# Minibinder designs against ribosomal silencing factor RsfS

The target is RsfS from Candidatus Kinetoplastibacterium.

Target sequence: MCIDKLQQNIIEILEDLKSQDIVILDTKSNTILFDKMIITTSSSNRHGRAIATNLYKTKNKLNKSIKIEGVENGDWIIVDLEDIVVHIMQKDYRDLYDLESLWNK

Starting binder: NPQSRKNAQKKIEEFDALQEKLEEAKEDEDPEKALEEFNKLAKFFVRGADAFLLKGDKEGLLIFLDRVEEYFEDNEEIQELIEKFREKVQ

Predicted structure:
Amino acid sequence: MCIDKLQQNIIEILEDLKSQDIVILDTKSNTILFDKMIITTSSSNRHGRAIATNLYKTKNKLNKSIKIEGVENGDWIIVDLEDIVVHIMQKDYRDLYDLESLWNK
Amino acid sequence: NPQSRKNAQKKIEEFDALQEKLEEAKEDEDPEKALEEFNKLAKFFVRGADAFLLKGDKEGLLIFLDRVEEYFEDNEEIQELIEKFREKVQ
């Protein structure tokens, strides 16, 4: 499955589950690091876990191995889909860690 | 704490294994493979650092960053990224 199709599948799940403020960072255009990152805001740790669970349940459809960090707490969950990493963060955590600043000017 | 050092050492072992693949591609004079292996190594660095932040493992993060900094000492853009991670735990 090409990375564009994987990205579209992930975005559909995020939209269906009403996650907010979806940002896609394509670091393949940077001279140093090549990573596709999707960052989205969850409304609660339960909402974040629901999003992560849906991404995990579709792993066979996505044809990717999945590593998940932080699902127990749920305030910040990282779903590593090999070619794409998804960060599901409550707003306070997203604002505090400001992962977008690592890649944007 | 011993658990943070253990976690960092395990991550460093994985980093070192990927680094060896990059060095092999350079020795084979295969620039397309070397670029591919560089991207894998850089991706592993960033995702590993994020995981330490998520876990609140400040000590593990700093130990891992020290190893990454040593390997990428001549790469200014990666050095800037390392510094940004250090700032997040200070």
């Amino acid at each position: 499955m090409c990375i564009d199709k994987l990205q579209q599948n992930i975005i559909e799940i995020l939209e269906d589950l009403k996650s907010q403020d979806i940002v896609i960072l394509d670091t393949k255009s940077n001279t140093i690091l090549f990573d596709k990152m999707i960052i989205t805001t969850s409304s609660s740790n339960r909402h974040g876990r629901a999003i992560a669970t849906n991404l995990y349940k579709t792993k066979n459809k996505l044809n990717k191995s999945i590593k998940i960090e932080g699902v127990e707490n749920g305030d910040w969950i990282i779903v590593d889909l090999e070619d794409i990493v998804v960060h599901i963060m409550q707003k306070d955590y997203r604002d505090l860690y400001d992962l977008e600043s690592l890649w944007n000017k | 704490n011993p658990q943070s050092r253990k976690n960092a050492q395990k991550k460093i072992e994985e980093f070192d294994a990927l680094q060896e693949k990059l060095e092999e591609a350079k020795e084979d004079e295969d620039p397309e493979k070397a670029l591919e292996e560089f991207n894998k190594l850089a991706k592993f660095f960033v995702r590993g650092a994020d995981a330490f932040l998520l876990k609140g493992d400040k000590e593990g993060l700093l130990i891992f960053l020290d190893r990454v900094e040593e390997y990428f000492e001549d790469n200014e853009e990666i050095q800037e990224l390392i510094e940004k991670f250090r700032e997040k735990v200070q």

Every structure and binding outcome here is computed, with nothing measured.

## Polar contacts of helices 2 and 4

The first candidate makes the replacements Leu35Lys and Lys43Phe in the binder's helix 2. Leu35 has no steady contact, while Lys43 lies against target Asp35. Once both are in place, the binder is predicted to bind far more loosely. It finds no reliable pose, perhaps because phenylalanine is a poor neighbour for aspartate. The starting design remains the parent, the best so far.

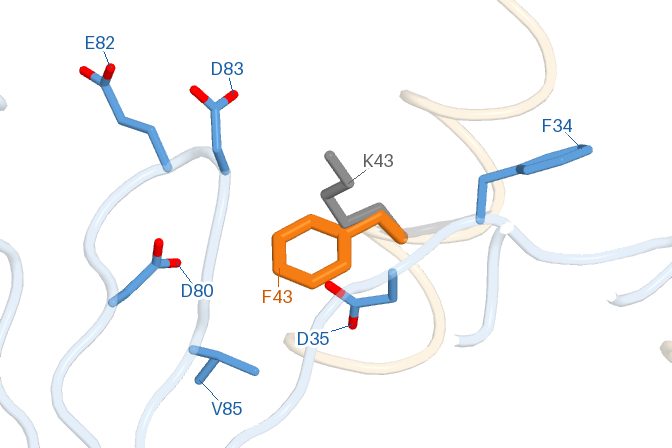
Lys43Phe laid onto the parent's pose near target Phe34 and Asp35, with the old side chain gray, the new orange and target residues blue. In every panel, a dashed line is a polar contact in that particular model; a bond that most other predictions lack is treated as absent in the text.

Glu77Arg and Lys84Val alter helix 4, where Glu77 hydrogen-bonds to target Thr31 and Lys84 touches target Leu102 and bonds to the Ser101 backbone. Against the parent, this candidate loses heavily on predicted affinity. Its placement is uncertain, but valine cannot supply lysine's hydrogen bond and arginine reverses a charge, so either could be responsible.

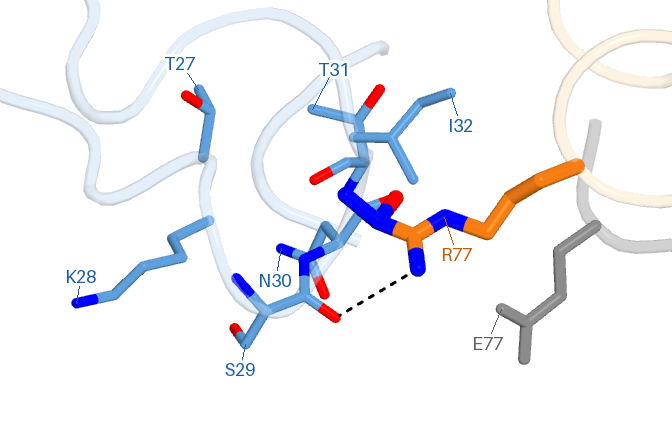
Glu77Arg near target Thr31 and Ile32.

Ala42Glu accompanies Arg47Trp. Ala42 grazes target Ile32; Arg47 forms salt bridges with target Asp35 and Asp80, touches Val85 and bonds to the Glu82 backbone. Compared with the parent, the binder shows a large predicted loss of affinity. No dependable pose emerges, plausibly because tryptophan cannot balance those acidic groups.

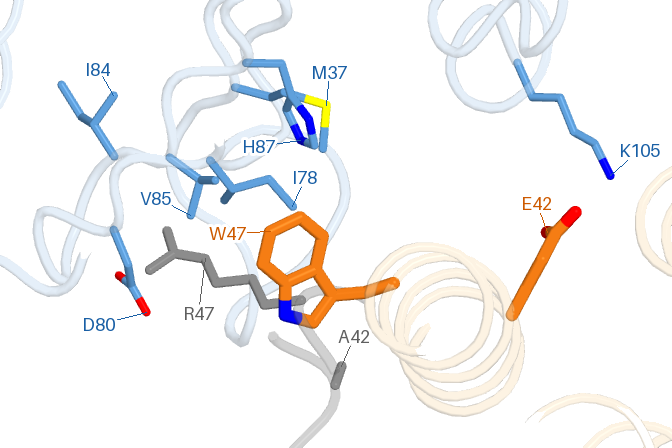
Arg47Trp and Ala42Glu, with target Asp80 and Val85.

Arg47Tyr changes the same arginine, alongside Leu81Phe and Phe85Met. Both helix 4 residues touch target Leu102, and Leu81 also meets Trp103. With these in place, predicted binding is much looser. Phe81 and Met85 keep those partners, while Tyr47 rests on target Glu69, Ile78 and Asp80. Losing arginine's salt bridges is the likeliest cost, even though binder Lys43 now pairs with target Asp80.

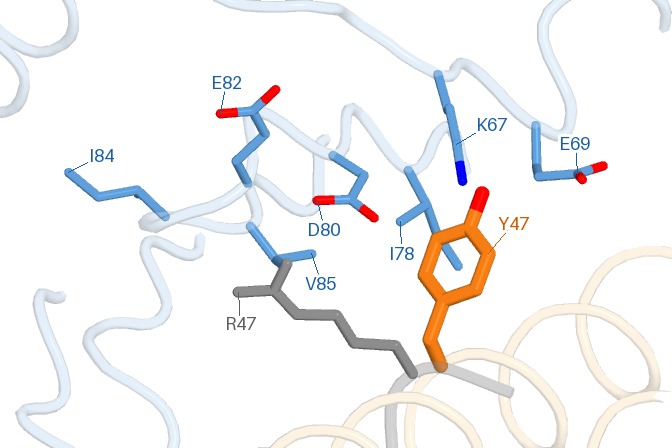
Arg47Tyr among target Glu69, Ile78 and Asp80.

## Around target Trp76 and Leu102

Phe38Leu, Asp50Leu and Leu81Phe replace residues touching target Ile32, His87 and the Leu102–Trp103 pair, respectively. Against the parent, this candidate wins on predicted affinity and becomes the new parent. Leu38 keeps target Ile32, Leu50 adds Trp76, and Phe81 adds Leu33. Exchanging a charge for hydrocarbon beside aromatic rings probably helps, although no replacement is isolated.

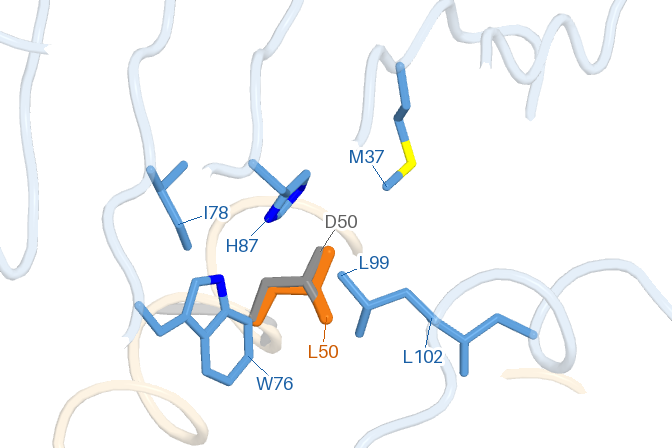
Asp50Leu beside target Trp76 and His87.

Next come Glu80Ile and Phe81Tyr. Glu80 pairs with target Lys105, and Phe81 contacts target Leu33, Leu102 and Trp103. In comparison to the parent, predicted affinity is about unchanged, and the parent stays. Ile80 has no steady partner, while Tyr81 sits against target Phe34 and Trp103. The salt bridge seems dispensable, unless fresh contacts from binder Asn39 and Ala42 compensate.

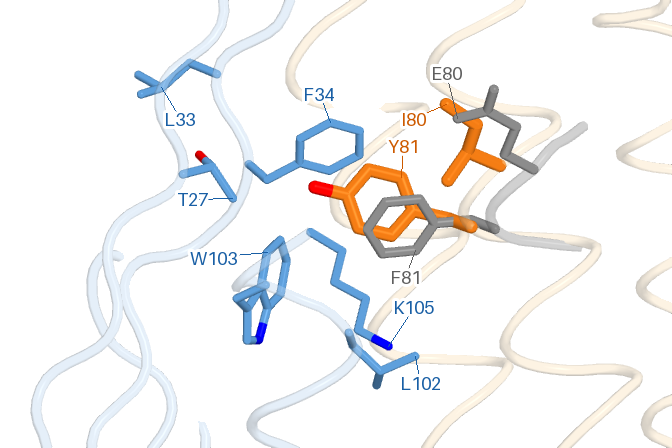
Phe81Tyr and Glu80Ile near target Phe34, Trp103 and Lys105.

Leu53Phe is paired with Lys84Leu. Leu53 nestles against target Trp76 and Tyr97; in this parent, Lys84 bonds to the target backbone at Ser101, Leu102 and Asn104. Once both are made, the binder is expected to bind far more loosely. The pose is unresolved. Lysine's amine suits exposed backbone carbonyls as leucine cannot, and the ring at 53 may also crowd its neighbours.

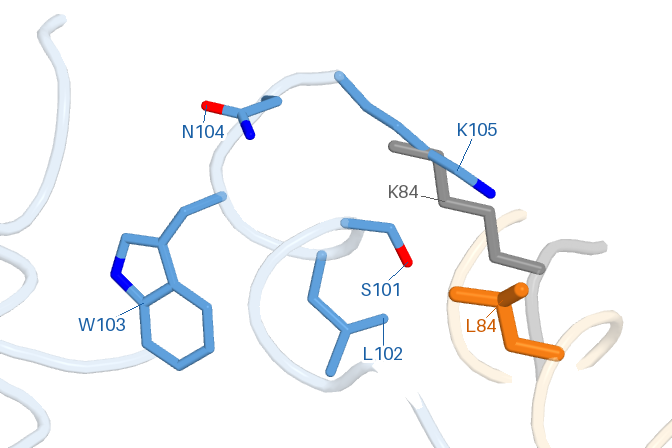
Lys84Leu beside target Ser101, Leu102 and Asn104.

Leu53Tyr revisits the contact with target Trp76 and Tyr97, while Glu80Leu removes the partner of target Lys105. Against the parent, the candidate loses badly on predicted affinity. Again no pose is trustworthy. Since a hydrophobic residue at 80 was tolerated earlier, suspicion falls on aromatic bulk at 53.

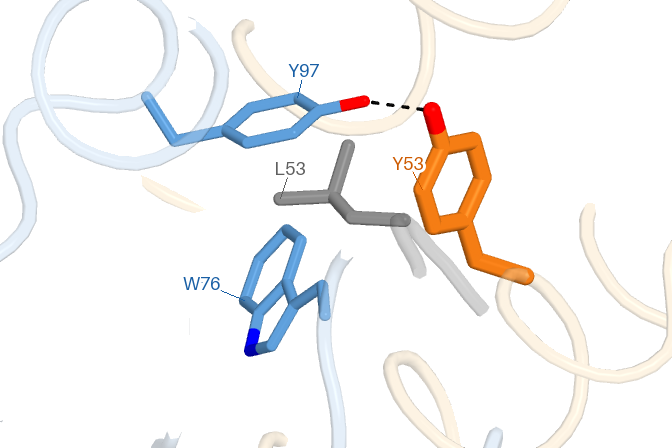
Leu53Tyr with target Trp76 and Tyr97.

Lys43Met changes the neighbour of target Asp35, and Asn75His a loop residue that brushes target Ile32. Compared with the parent, the binder shows a predicted loss of affinity. Met43 turns to target Phe34, His75 only skims Thr31 and Ile32, and binder Lys55 loses its salt bridge to target Glu69. Position 43 may need a polar group.

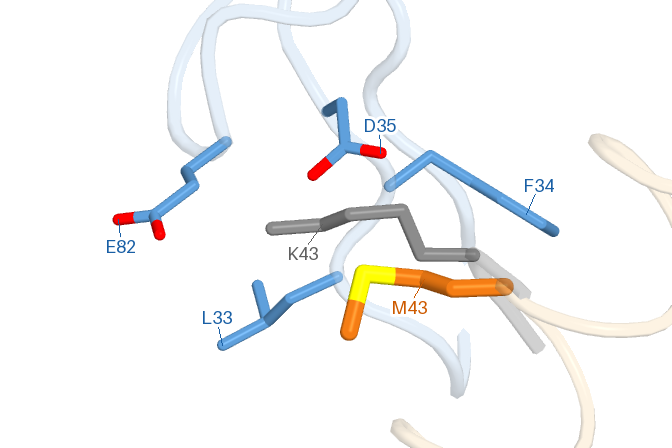
Lys43Met near target Phe34 and Asp35.

## Helix 2 across the target's strands

Leu50Phe comes with Leu54Ala. Leu50 touches target Trp76 and His87, while Leu54 spreads over target Glu69, Gly70 and Trp76 through Ile78. With both in place, the binder is predicted to bind more tightly, and this candidate becomes the parent. Phe50 additionally reaches target Met37, Leu99, Leu102 and Trp103; Ala54 retains Trp76 and Ile78. The ring appears to fill a hydrophobic pocket, possibly helped by the smaller residue one turn away.

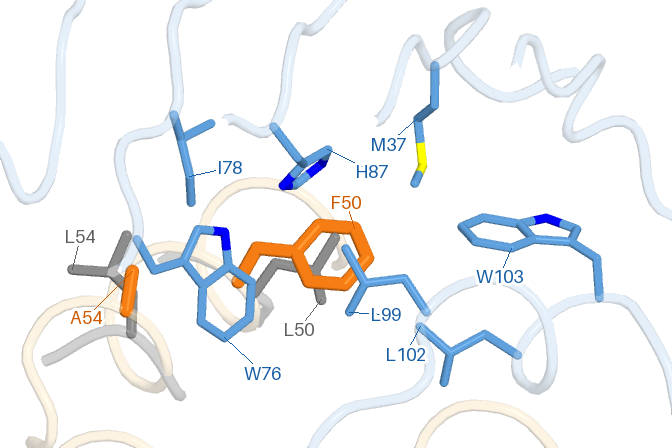
Leu50Phe and Leu54Ala with target Met37, Trp76, Ile78 and Trp103.

Ala54Gly removes the methyl touching target Trp76 and Ile78. It is joined by Lys88Arg, where lysine lies along target Tyr97 and Leu102 and bonds to Ser101 and the Tyr97 and Asp98 backbone. Against the parent, the candidate loses heavily on predicted affinity. Arg88 preserves these contacts, but Gly54 scarcely reaches target Trp76. Lost packing and glycine's weak helix preference are the likelier causes.

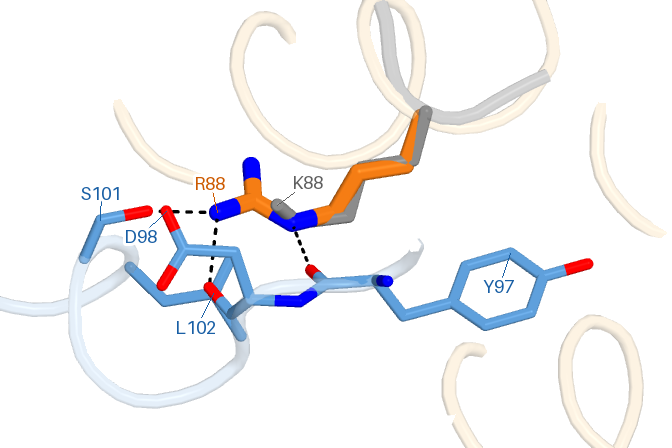
Lys88Arg beside target Tyr97, Asp98, Ser101 and Leu102.

Lys43Gln and Lys55Asn exchange lysines for amides. Lys43 rests on target Phe34 and Asp35, and Lys55 now lacks a steady partner. Compared with the parent, the binder shows a predicted gain in affinity and takes over as parent. Gln43 hydrogen-bonds to target Asp35, and Asn55 to target Glu69 and the Gly70 backbone. These shorter side chains seem better placed to bond, though their shares cannot be separated.

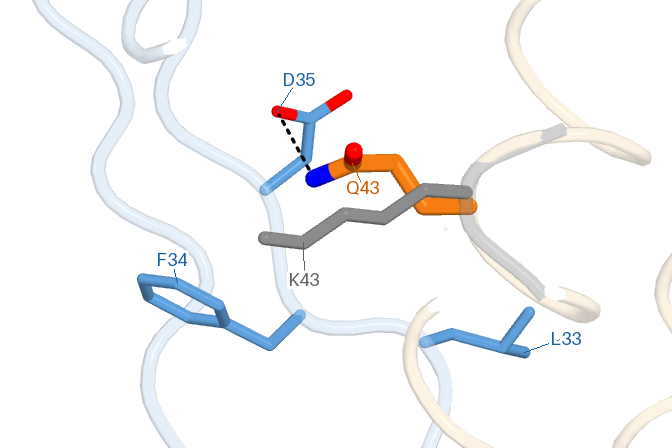
Lys43Gln with target Leu33, Phe34 and Asp35.

Arg47Tyr, Phe50Leu and Ala54Glu together alter the salt bridges to target Asp35 and Asp80, the pocket ring, and the methyl against target Trp76 and Ile78. With these in place, predicted binding is far looser. Tyr47 keeps only target Val85, and Leu50 and Glu54 only Trp76. Lost charge pairing, an underfilled pocket and an acid on a hydrophobic surface could all contribute.

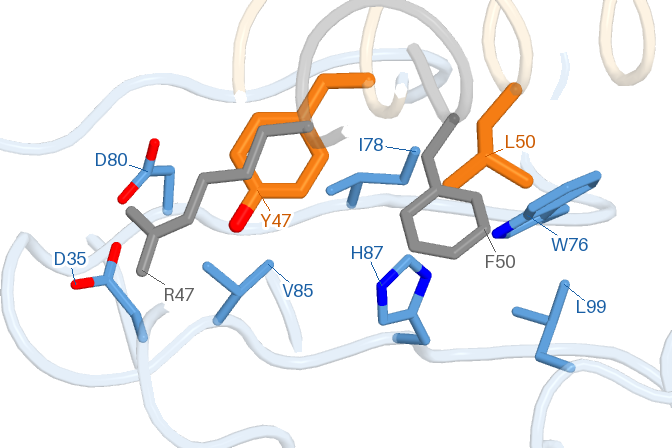
Phe50Leu and Arg47Tyr with target Asp35, Trp76, Asp80 and Val85.

## The pocket and its flanks

Leu38Met and Ala51Arg change residues touching target Ile32 and Glu69, respectively. Against the parent, this candidate loses on predicted affinity. Both contacts persist, and Arg51 adds a salt bridge to target Asp80, so the contacts do not explain the decline.

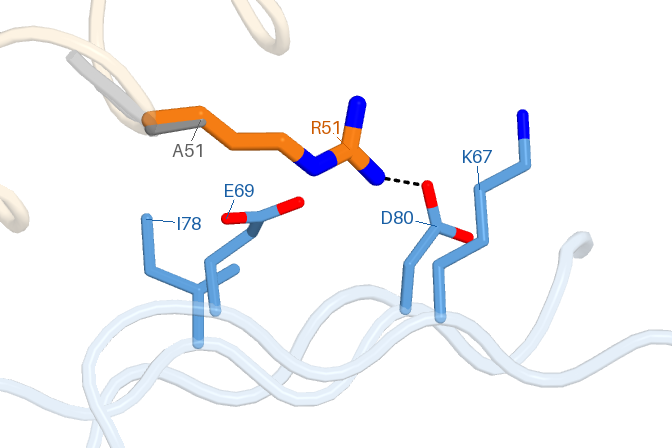
Ala51Arg near target Glu69 and Asp80.

Phe50Val shrinks the pocket residue, while Asn75Tyr enlarges the loop residue grazing target Ile32. In comparison to the parent, the binder shows a predicted loss of affinity. Tyr75 settles against target Ile32, but Val50 reaches only target Trp76 and Leu99, probably leaving too much of the pocket empty.

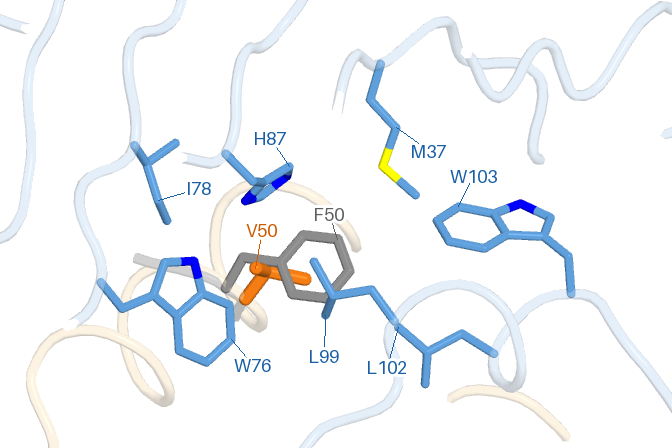
Phe50Val among target Met37, Trp76, Leu99 and Trp103.

Asn75Val changes that loop residue again, and Glu77Gly removes a side chain that bonds to target Thr31 and touches Leu33. Once both are made, the binder is expected to bind more loosely. Neither new residue holds a steady contact. Losing the Thr31 bond is a plausible cause, and glycine may also loosen helix 4.

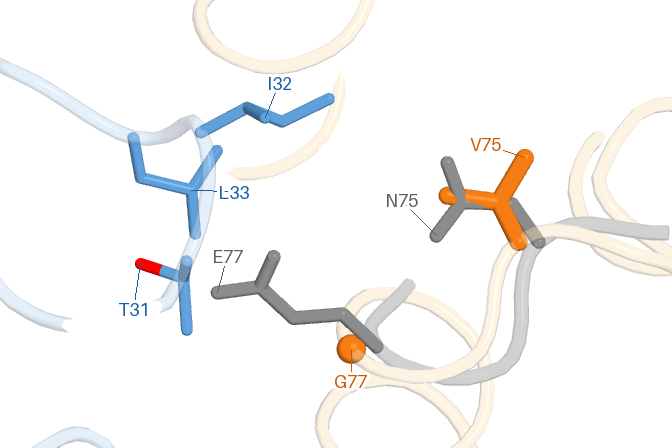
Glu77Gly and Asn75Val near target Thr31, Ile32 and Leu33.

Leu53Ile reshapes the residue against target Trp76 and Tyr97, and Phe81Gln replaces the ring against target Leu33, Leu102 and Trp103. Against the parent, the candidate loses on predicted affinity. Ile53 keeps its partners, whereas Gln81 trades its packing for a hydrogen bond to the target's Leu102 backbone. That bond apparently cannot repay the lost hydrophobic contact.

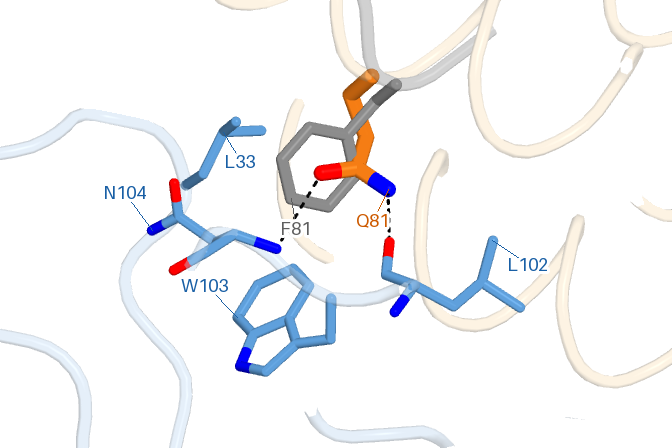
Phe81Gln with target Leu33, Leu102 and Trp103.

Ala42Trp, Asn55Tyr and Lys88Phe introduce aromatics. Ala42 touches target Ile32 and Leu33, Asn55 bonds to target Glu69 and Gly70, and Lys88 bonds to the target's Tyr97 backbone. Compared with the parent, the binder shows a large predicted loss of affinity. Trp42 meets target Ile32 and Phe34, Tyr55 keeps the Glu69 bond, and Phe88 still touches Tyr97 and Leu102. However, the backbone bonds from 55 and 88 vanish, which may matter along with the added bulk.

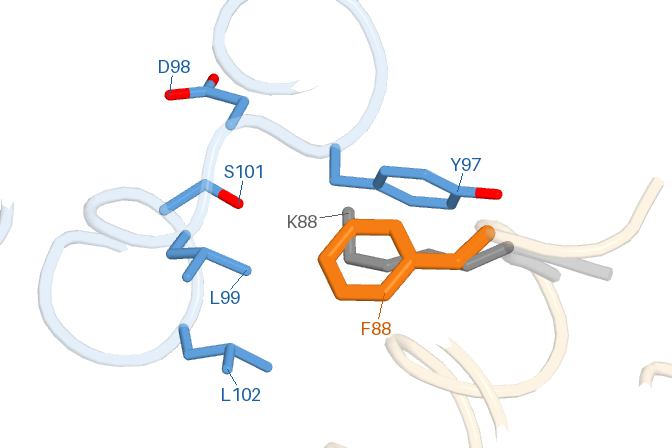
Lys88Phe beside target Tyr97 and Leu102.

Asn55Leu and Lys88Ala change those same hydrogen-bond donors, while Ile78Val trims a contact with target Ile32 and Leu33. With all in place, predicted binding is much looser. Leu55 and Val78 hardly reach the target, and Ala88 retains only packing on target Tyr97. The loss probably reflects weakened contacts at several edges together.

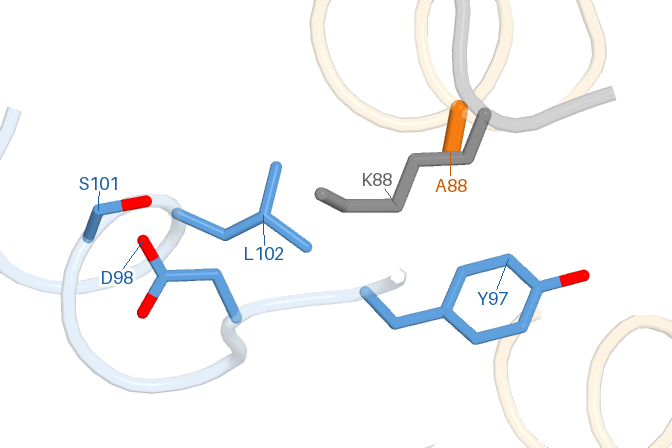
Lys88Ala near target Tyr97 and Leu102.

## The complete interface

The best design is the parent produced by Lys43Gln and Lys55Asn. Relative to the start, it carries Phe38Leu, Lys43Gln, Asp50Phe, Leu54Ala, Lys55Asn and Leu81Phe, and it is predicted to bind far more tightly, with a confidently modelled interface.

Final binder: NPQSRKNAQKKIEEFDALQEKLEEAKEDEDPEKALEELNKLAQFFVRGAFAFLANGDKEGLLIFLDRVEEYFEDNEEIQEFIEKFREKVQ

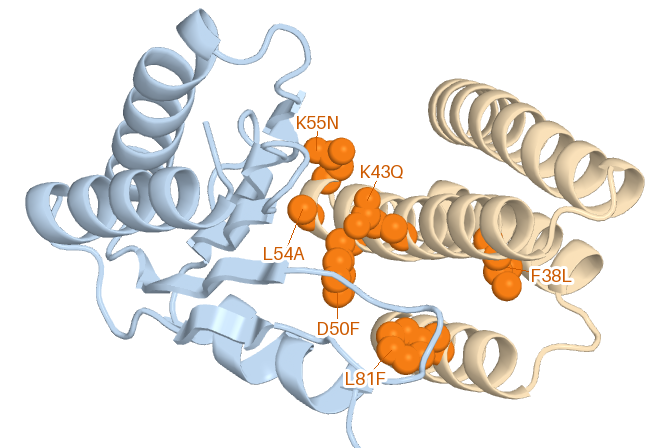
The whole complex, target pale blue and binder pale orange, with side chains that differ from the start as orange spheres.

These preferences are inferences, since every candidate combines replacements. The predictions favor a hydrophobic centre: binder Phe50 in the pocket lined by target Met37, Trp76, His87, Leu99, Leu102 and Trp103, and an aromatic at 81 against target Trp103. Beside the pocket, they favor leucine at 53 and alanine at 54, with binder Leu38, Ala42 and Ile78 covering target Ile32.

Around that centre, they favor polar side chains with specific partners. Binder Arg47 pairs with target Asp35 and Asp80, Gln43 bonds to Asp35, Asn55 to Glu69 and Gly70, and Glu77 to Thr31. Binder Lys84 and Lys88 serve the target's exposed backbone between Tyr97 and Asn104.

The predictions argue against hydrophobic replacements at these polar positions, smaller residues at 50, aromatics at 53, glutamate or glycine at 54, and glycine at 77.